The target was a putative bacterial sulfoacetate-CoA ligase.

Target sequence: MAVQTPDGYYHITGRIKDMIIRGGENIYPREIEEFLLTHPKILDVQVVGLPDEKYGEEVSAWIRVRPGMALTEAEVREYCRNRIAHYKIPRYIVFVDEYPTTVTGKIQKFKLREMGIARFGLQRAAAVETA

Starting nanobody, numbered sequentially along the chain: QVQLVESGGGLVQAGDSLRLACAASGITFSLMVMGWFRQAPGKEREYIARIYPDNGRTYYADSVKGRYTISRDNAKNTAYLQMNSLKPEDTANYYCAAAEYGPRLTEAESWNYWGQGTQVTVSS

Computed backbone of the complex, before any changes:
Amino acid sequence: MAVQTPDGYYHITGRIKDMIIRGGENIYPREIEEFLLTHPKILDVQVVGLPDEKYGEEVSAWIRVRPGMALTEAEVREYCRNRIAHYKIPRYIVFVDEYPTTVTGKIQKFKLREMGIARFGLQRAAAVETA
Amino acid sequence: QVQLVESGGGLVQAGDSLRLACAASGITFSLMVMGWFRQAPGKEREYIARIYPDNGRTYYADSVKGRYTISRDNAKNTAYLQMNSLKPEDTANYYCAAAEYGPRLTEAESWNYWGQGTQVTVSS
């Protein structure tokens, strides 16, 4: 079943789709990334979907804070409030110094998804999603 | 249970080399940043190096840059610290650590898991 993924797919194995579907709502990671990058303390952000038993997927934001600055999850959520639709506000906010990348420096969003599943204990939700 | 077990410490002479190993269990090693810290008597724990799991990116404290090399073998769930051109000032208890991706990994408080340490003593 999972073993068939490389065989049956001509598109890139391990790529994250460009869209998150949360409770039937289409969410585009780039829209959220571009909004969050307007925050003066955010150096970089990557948005990926994580599996969720209730909504199918939830939004996660992986944030690099500018050097010497401090930012909390509460501050990020407050920045989003009344500026983007409530269902687009990241459920999960993770601060990092680095992203997983290829040797050429390309950010590997599928690794962020794997890290999120492990970090937040979402293995059950992930198994339902792929069944 | 997460366990990090250091090995390879010992007594060596100045100028010698030594290789430390850190065997990990109970974690998803391929998703963890691995690192080394050291603590000399009467001093605070000092950041030494870290290595990321995906592309093997490494970072070093200035005090060891050029002399120490951190590496990892994901198939063996093991991180290594190769220490060359050892000096008496390198005498310390060396600790392996593991963390999820996160900020401020030069600070000991940012690391999730710790080994018990292995002593390295460098005589003049």

Every structure described here, and every gain, loss or lack of change, was estimated by computation rather than measured.

## Arg57Pro

Binder Arg57, in CDR2, lay against target Glu98, formed a salt bridge with it and hydrogen-bonded to the backbone of target Tyr99. Arg57Pro was strongly disfavored by the calculation, and no reliable complex emerged. Proline offers neither a charge nor a hydrogen-bond donor, and it may also have strained the loop.

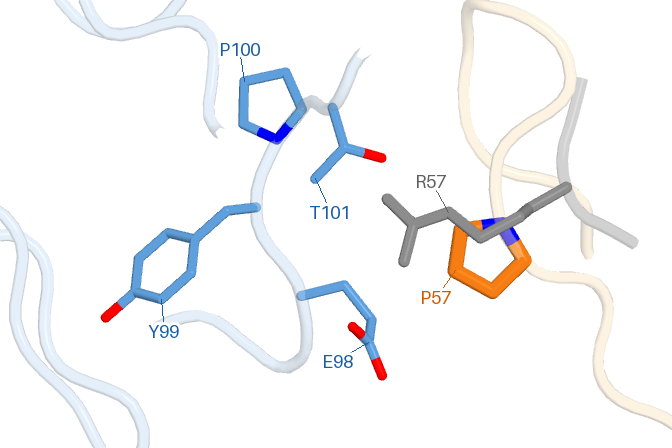
Arg57Pro near target Glu98, Tyr99 and Thr101, with the old side chain gray, the new one orange and target residues blue. The close-ups each come from a single predicted structure, whose polar contacts are dashed; the discussion ignores those that don't recur across predictions.

## Arg57Phe

The next swap, Arg57Phe, put an aromatic ring in place of the same partner of target Glu98. This mutant underperformed badly in silico. Its binding position was uncertain, suggesting that nonpolar bulk could not replace arginine's polar interactions.

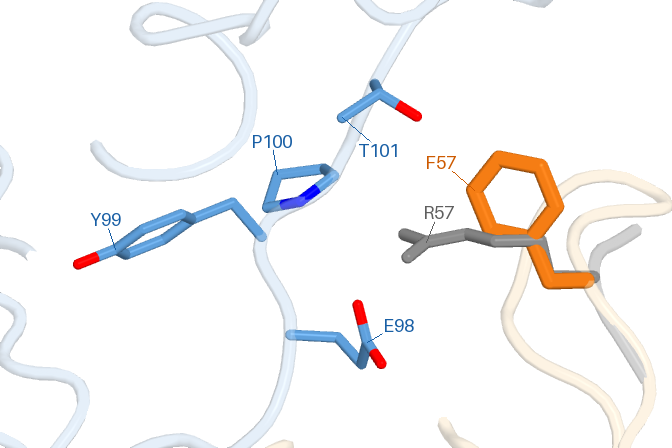
Arg57Phe overlaid on the parent's pose, near target Glu98 and Tyr99.

## Gly102Lys

Binder Gly102, in CDR3, made a backbone-to-backbone hydrogen bond with target Asp97. With Gly102Lys, predicted affinity decreased sharply. The nanobody could not be placed with confidence. Although lysine complements aspartate in charge, so close a backbone approach may require glycine's small size or flexibility.

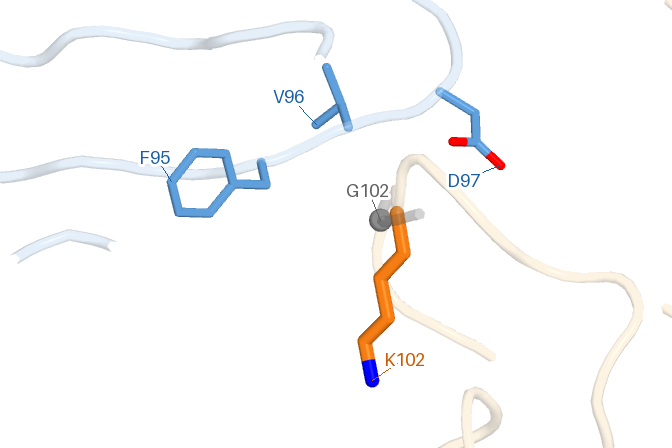
Gly102Lys overlaid on the parent's pose, near target Phe95, Val96 and Asp97.

## Glu100Tyr

Glu100Tyr replaced a CDR3 residue that rested on Arg119, in a target helix, and formed a salt bridge with it. Predicted affinity was essentially unchanged, and the parent sequence was retained. Tyrosine still packed against Arg119, but the salt bridge disappeared, as did the bond between binder Gly102 and target Asp97. Contact between the ring and the arginine may have offset these losses.

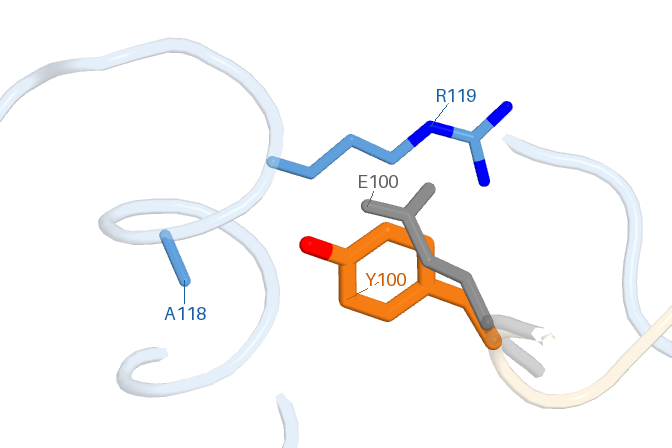
Glu100Tyr beside target Ala118 and Arg119.

## Asp54Trp

Binder Asp54, in CDR2, sat against Pro100 in a target loop. The calculation heavily disfavored Asp54Trp and yielded no dependable pose. Tryptophan was probably too large for the space beside this loop.

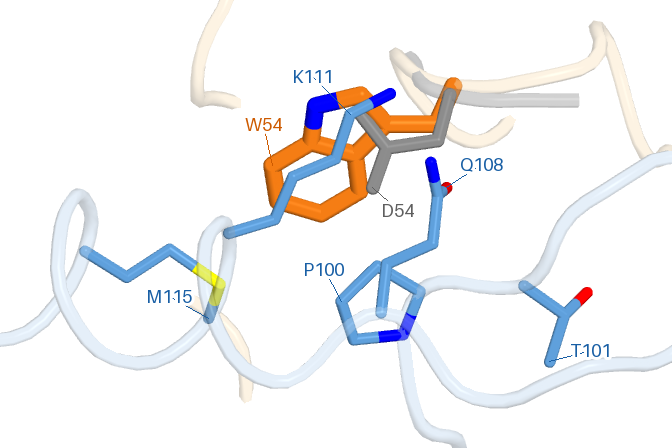
Asp54Trp with target Pro100, Thr101, Gln108, Lys111 and Met115.

## Asp54Arg

Asp54Arg reversed the charge of the residue touching target Pro100. The mutant fell far below the parent sequence in silico, again without a well-defined complex. Arginine's length may have crowded the site, and its charge may have been repelled by nearby target Lys111.

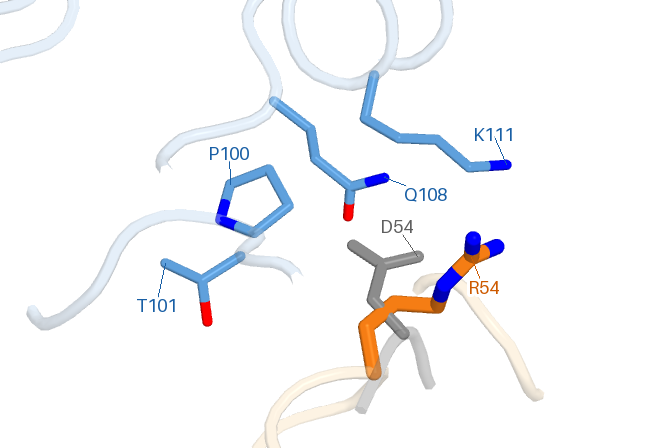
Asp54Arg with target Pro100, Thr101, Gln108 and Lys111.

## Tyr101Phe

Binder Tyr101, in CDR3, packed against target Glu98, Tyr99, Pro100 and Met115, while its backbone hydrogen-bonded to target Arg119. Tyr101Phe, which removed only the hydroxyl, decreased predicted affinity. Phenylalanine lost the contact with Tyr99 but kept the others, so the hydroxyl apparently helped the ring reach or sit snugly against the target loop.

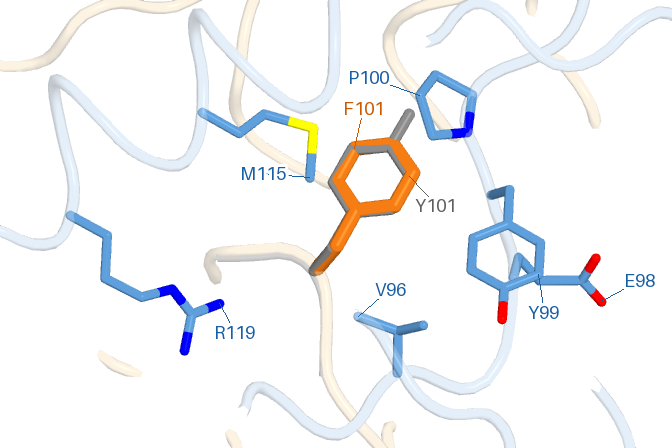
Tyr101Phe among target Glu98, Tyr99, Pro100, Met115 and Arg119.

## Tyr101Leu

Tyr101Leu exchanged the ring lying between the target's Glu98–Pro100 stretch and Met115 for a branched aliphatic group. It underperformed by a wide margin in silico. Leucine touched target Val96 and Met115 and kept the backbone bond to Arg119, but left Glu98, Tyr99 and Pro100 behind. It was likely too short to span the site.

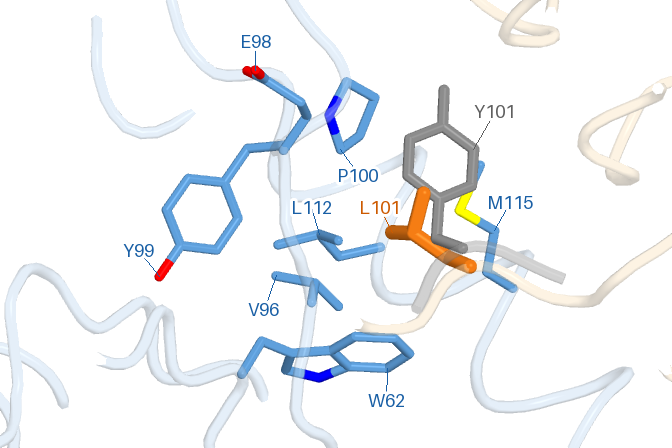
Tyr101Leu among target Val96, Glu98, Tyr99, Pro100 and Met115.

## Leu31His

In CDR1, binder Leu31 leaned on Glu114 and Met115 of a target helix. Leu31His caused a large decrease in predicted affinity. Histidine touched only Glu114, suggesting that nonpolar contact with Met115 mattered and that a polar ring supplied it poorly.

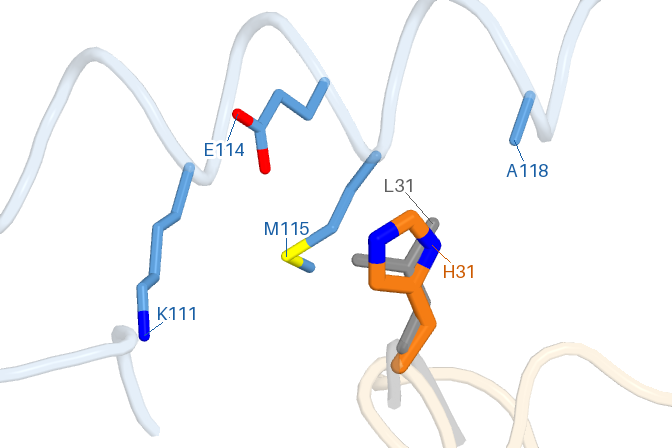
Leu31His beside target Lys111, Glu114 and Met115.

## Pro103Glu

Binder Pro103, in CDR3, contacted Phe95 on a target strand. Pro103Glu was favored by the calculation, and the mutant became the parent sequence. Glutamate packed along target Phe95, Val96 and Asp97, although this brought it close to the like charge of Asp97. The broader contact, perhaps aided by release of proline's backbone constraint, apparently outweighed any repulsion.

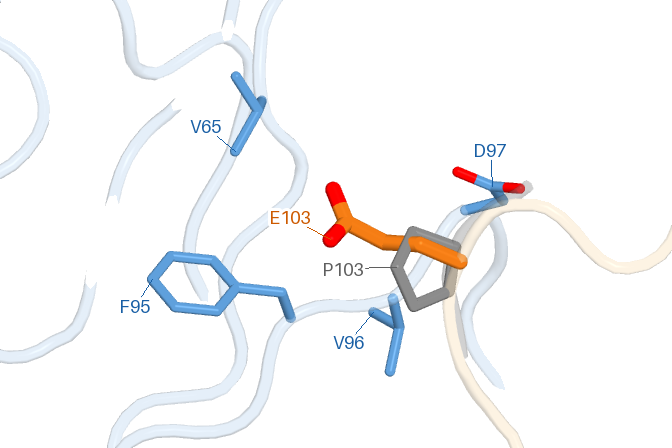
Pro103Glu beside target Val65, Phe95, Val96 and Asp97.

## Asp54Glu

In the new parent sequence, binder Asp54 touched target Pro100 and also hydrogen-bonded to target Thr101, including its backbone. Lengthening it through Asp54Glu made no appreciable difference to predicted affinity, and the swap was not kept. Glutamate stayed on Pro100 and reached target Lys111 to form a salt bridge, but lost the bonds to Thr101. The gain and loss seemed to cancel.

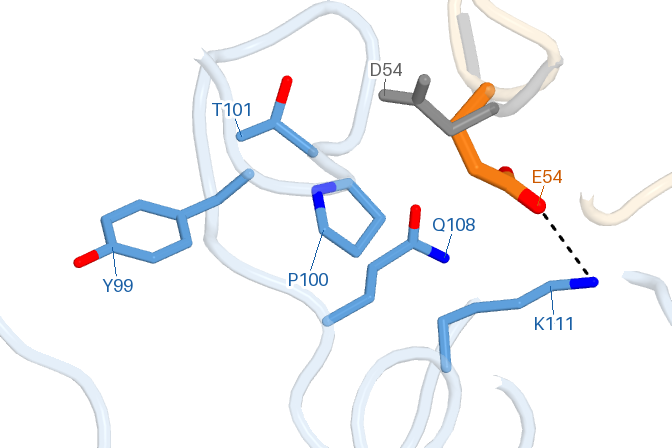
Asp54Glu with target Pro100, Thr101 and Lys111.

## Arg57Ile

Arg57Ile placed a branched hydrocarbon where the binder had engaged target Glu98 and the Tyr99 backbone. The mutant underperformed in silico. Isoleucine only grazed Glu98, and binder Asp54 no longer packed against target Pro100. Losing arginine's polar contacts may therefore have loosened the neighboring part of CDR2 as well.

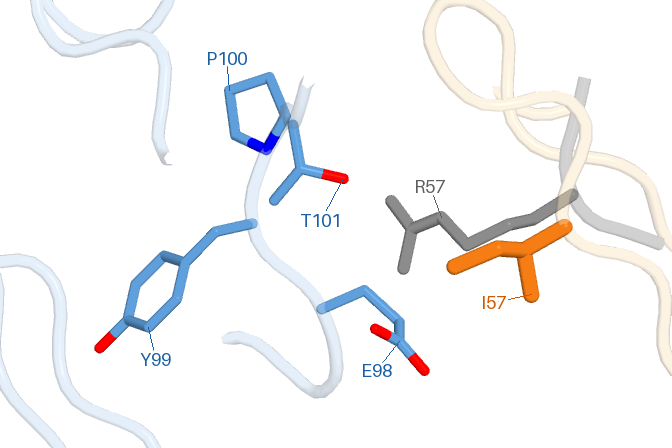
Arg57Ile near target Glu98, Tyr99 and Pro100.

## Arg57Tyr

Arg57Tyr substituted a hydroxyl-bearing ring for the arginine that paired with target Glu98. Predicted affinity decreased steeply, and no convincing binding mode was found. Like the other replacements here, tyrosine lacked a positive charge, and its hydroxyl apparently could not compensate.

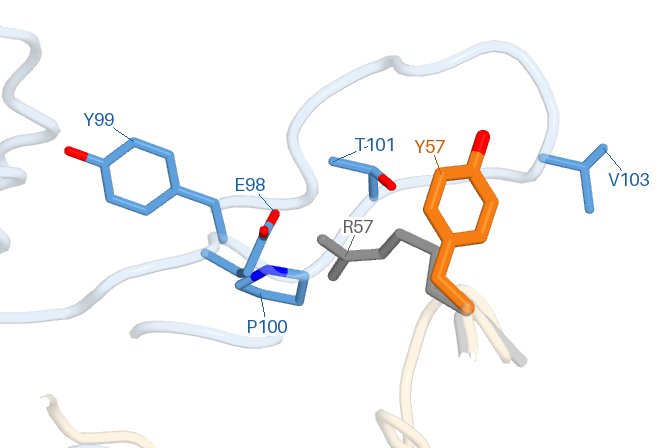
Arg57Tyr overlaid on the parent's pose, near target Glu98, Tyr99 and Thr101.

## Arg104Ile

Binder Arg104, in CDR3, hydrogen-bonded to target Asp97 through its backbone. Arg104Ile was markedly disfavored by the calculation. That bond persisted, so the contacts did not explain the result. Arginine may have supported the loop's shape or provided longer-range attraction to this acidic part of the target.

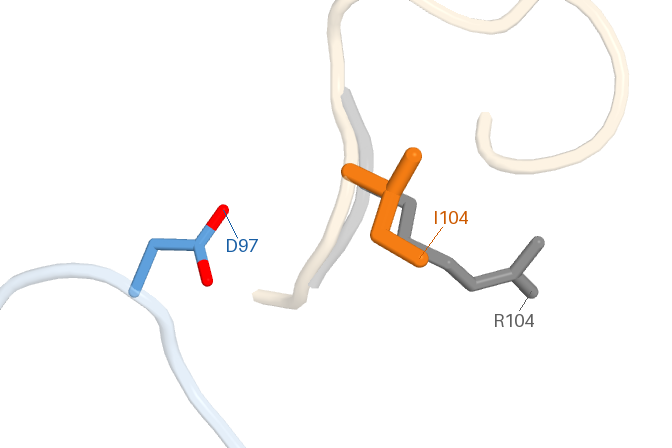
Arg104Ile beside target Asp97.

## Asp54Thr

Asp54Thr put a small, neutral polar residue at the binder position contacting target Pro100 and Thr101. This mutant outperformed the parent sequence in silico and replaced it, carrying Pro103Glu forward. Threonine kept the Pro100 contact and the bond to the Thr101 backbone, gave up the other bonding to Thr101, and added packing against target Lys111. Its compact shape probably let it touch the lysine while holding the loop, a combination that glutamate had not achieved.

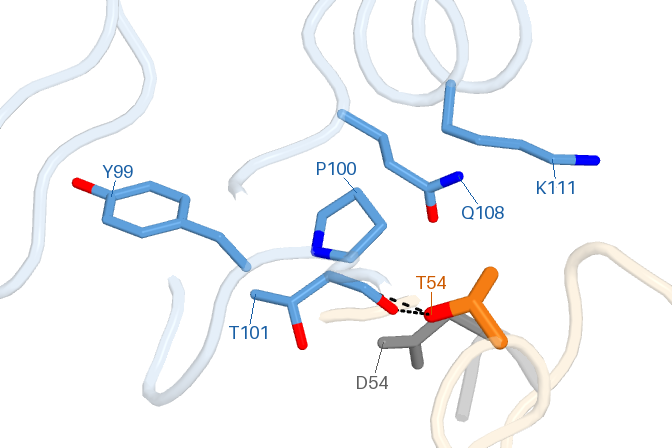
Asp54Thr with target Pro100, Thr101 and Lys111.

## Tyr101Arg

Tyr101Arg introduced a positive charge where the binder's ring had packed against target Glu98, Tyr99, Pro100 and Met115. A large decrease in predicted affinity followed, and the complex could not be modelled reliably. Despite the nearby Glu98, a flexible cation probably suited this partly nonpolar site poorly, particularly with target Arg119 close by.

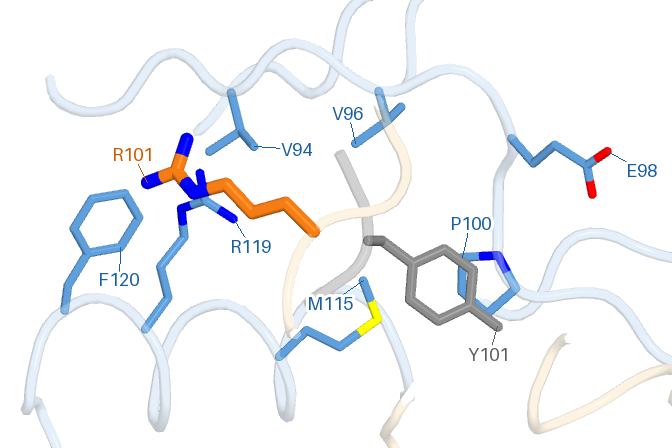
Tyr101Arg overlaid on the parent's pose, among target Glu98, Pro100, Met115 and Arg119.

## Tyr59His

Binder Tyr59, in CDR2, both packed against target Glu98 and hydrogen-bonded to it. The calculation disfavored Tyr59His. Histidine made no persistent contact with the target, most likely because it was too short to reach the carboxylate.

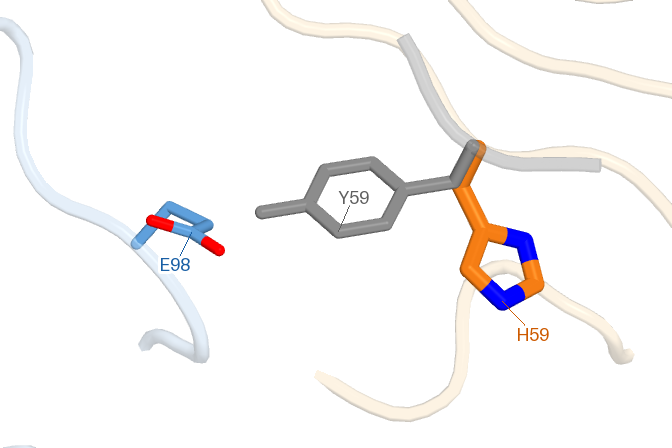
Tyr59His near target Glu98.

## Tyr101Met

Tyr101Met put a flexible, nonpolar chain in place of the binder ring that bridged the target's Glu98–Pro100 stretch and Met115. It underperformed severely in silico. Methionine retained contact with Tyr99, Pro100 and Met115 and the backbone bond to Arg119, but lost Glu98. Since phenylalanine had been the least costly replacement, the site appeared to need a broad, rigid ring more than hydrophobicity alone.

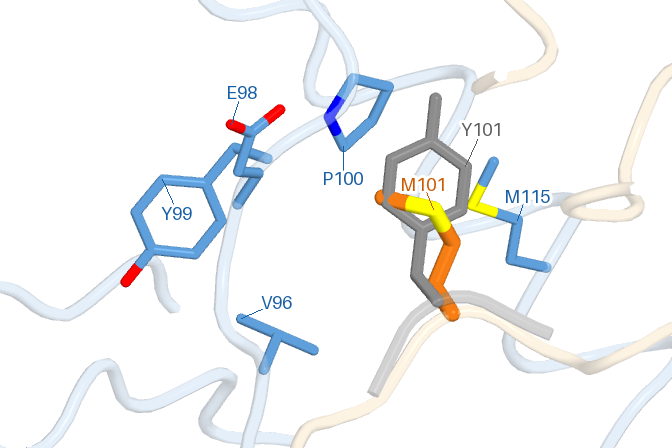
Tyr101Met among target Glu98, Tyr99, Pro100 and Met115.

## Final design and target preferences

The best design was Asp54Thr+Pro103Glu. Its predicted affinity was far higher than that of the starting nanobody, and its interface was modelled with confidence.

Final sequence: QVQLVESGGGLVQAGDSLRLACAASGITFSLMVMGWFRQAPGKEREYIARIYPTNGRTYYADSVKGRYTISRDNAKNTAYLQMNSLKPEDTANYYCAAAEYGERLTEAESWNYWGQGTQVTVSS

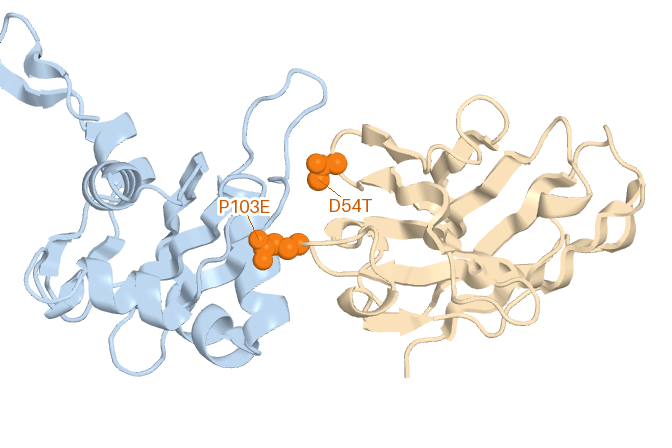
The final complex, with the target pale blue, the binder pale orange and the side chains at Asp54Thr+Pro103Glu as orange spheres.

The predictions favored a binder that gripped the target's Asp97–Thr101 loop and the neighboring helix. Target Glu98 called for long polar partners: arginine at binder position 57 for a salt bridge and tyrosine at 59 for a hydrogen bond, with the untested binder Tyr52 packed alongside. The site between target Pro100 and Met115 preferred tyrosine at binder position 101, and Met115 was better served by leucine than histidine at 31.

Near target Thr101 and Lys111, the calculations preferred a compact polar residue at binder position 54, with threonine the best tried. Along target Phe95–Asp97, they favored glycine at 102, glutamate over proline at 103, and arginine at 104. Binder position 100 accepted either glutamate or tyrosine against target Arg119.

The swaps to avoid, by these predictions, were uncharged residues at 57, nonaromatic residues at 101, tryptophan or arginine at 54, lysine at 102 and isoleucine at 104. Charge matching alone was a poor guide, and fit to the local surface appeared to matter at least as much.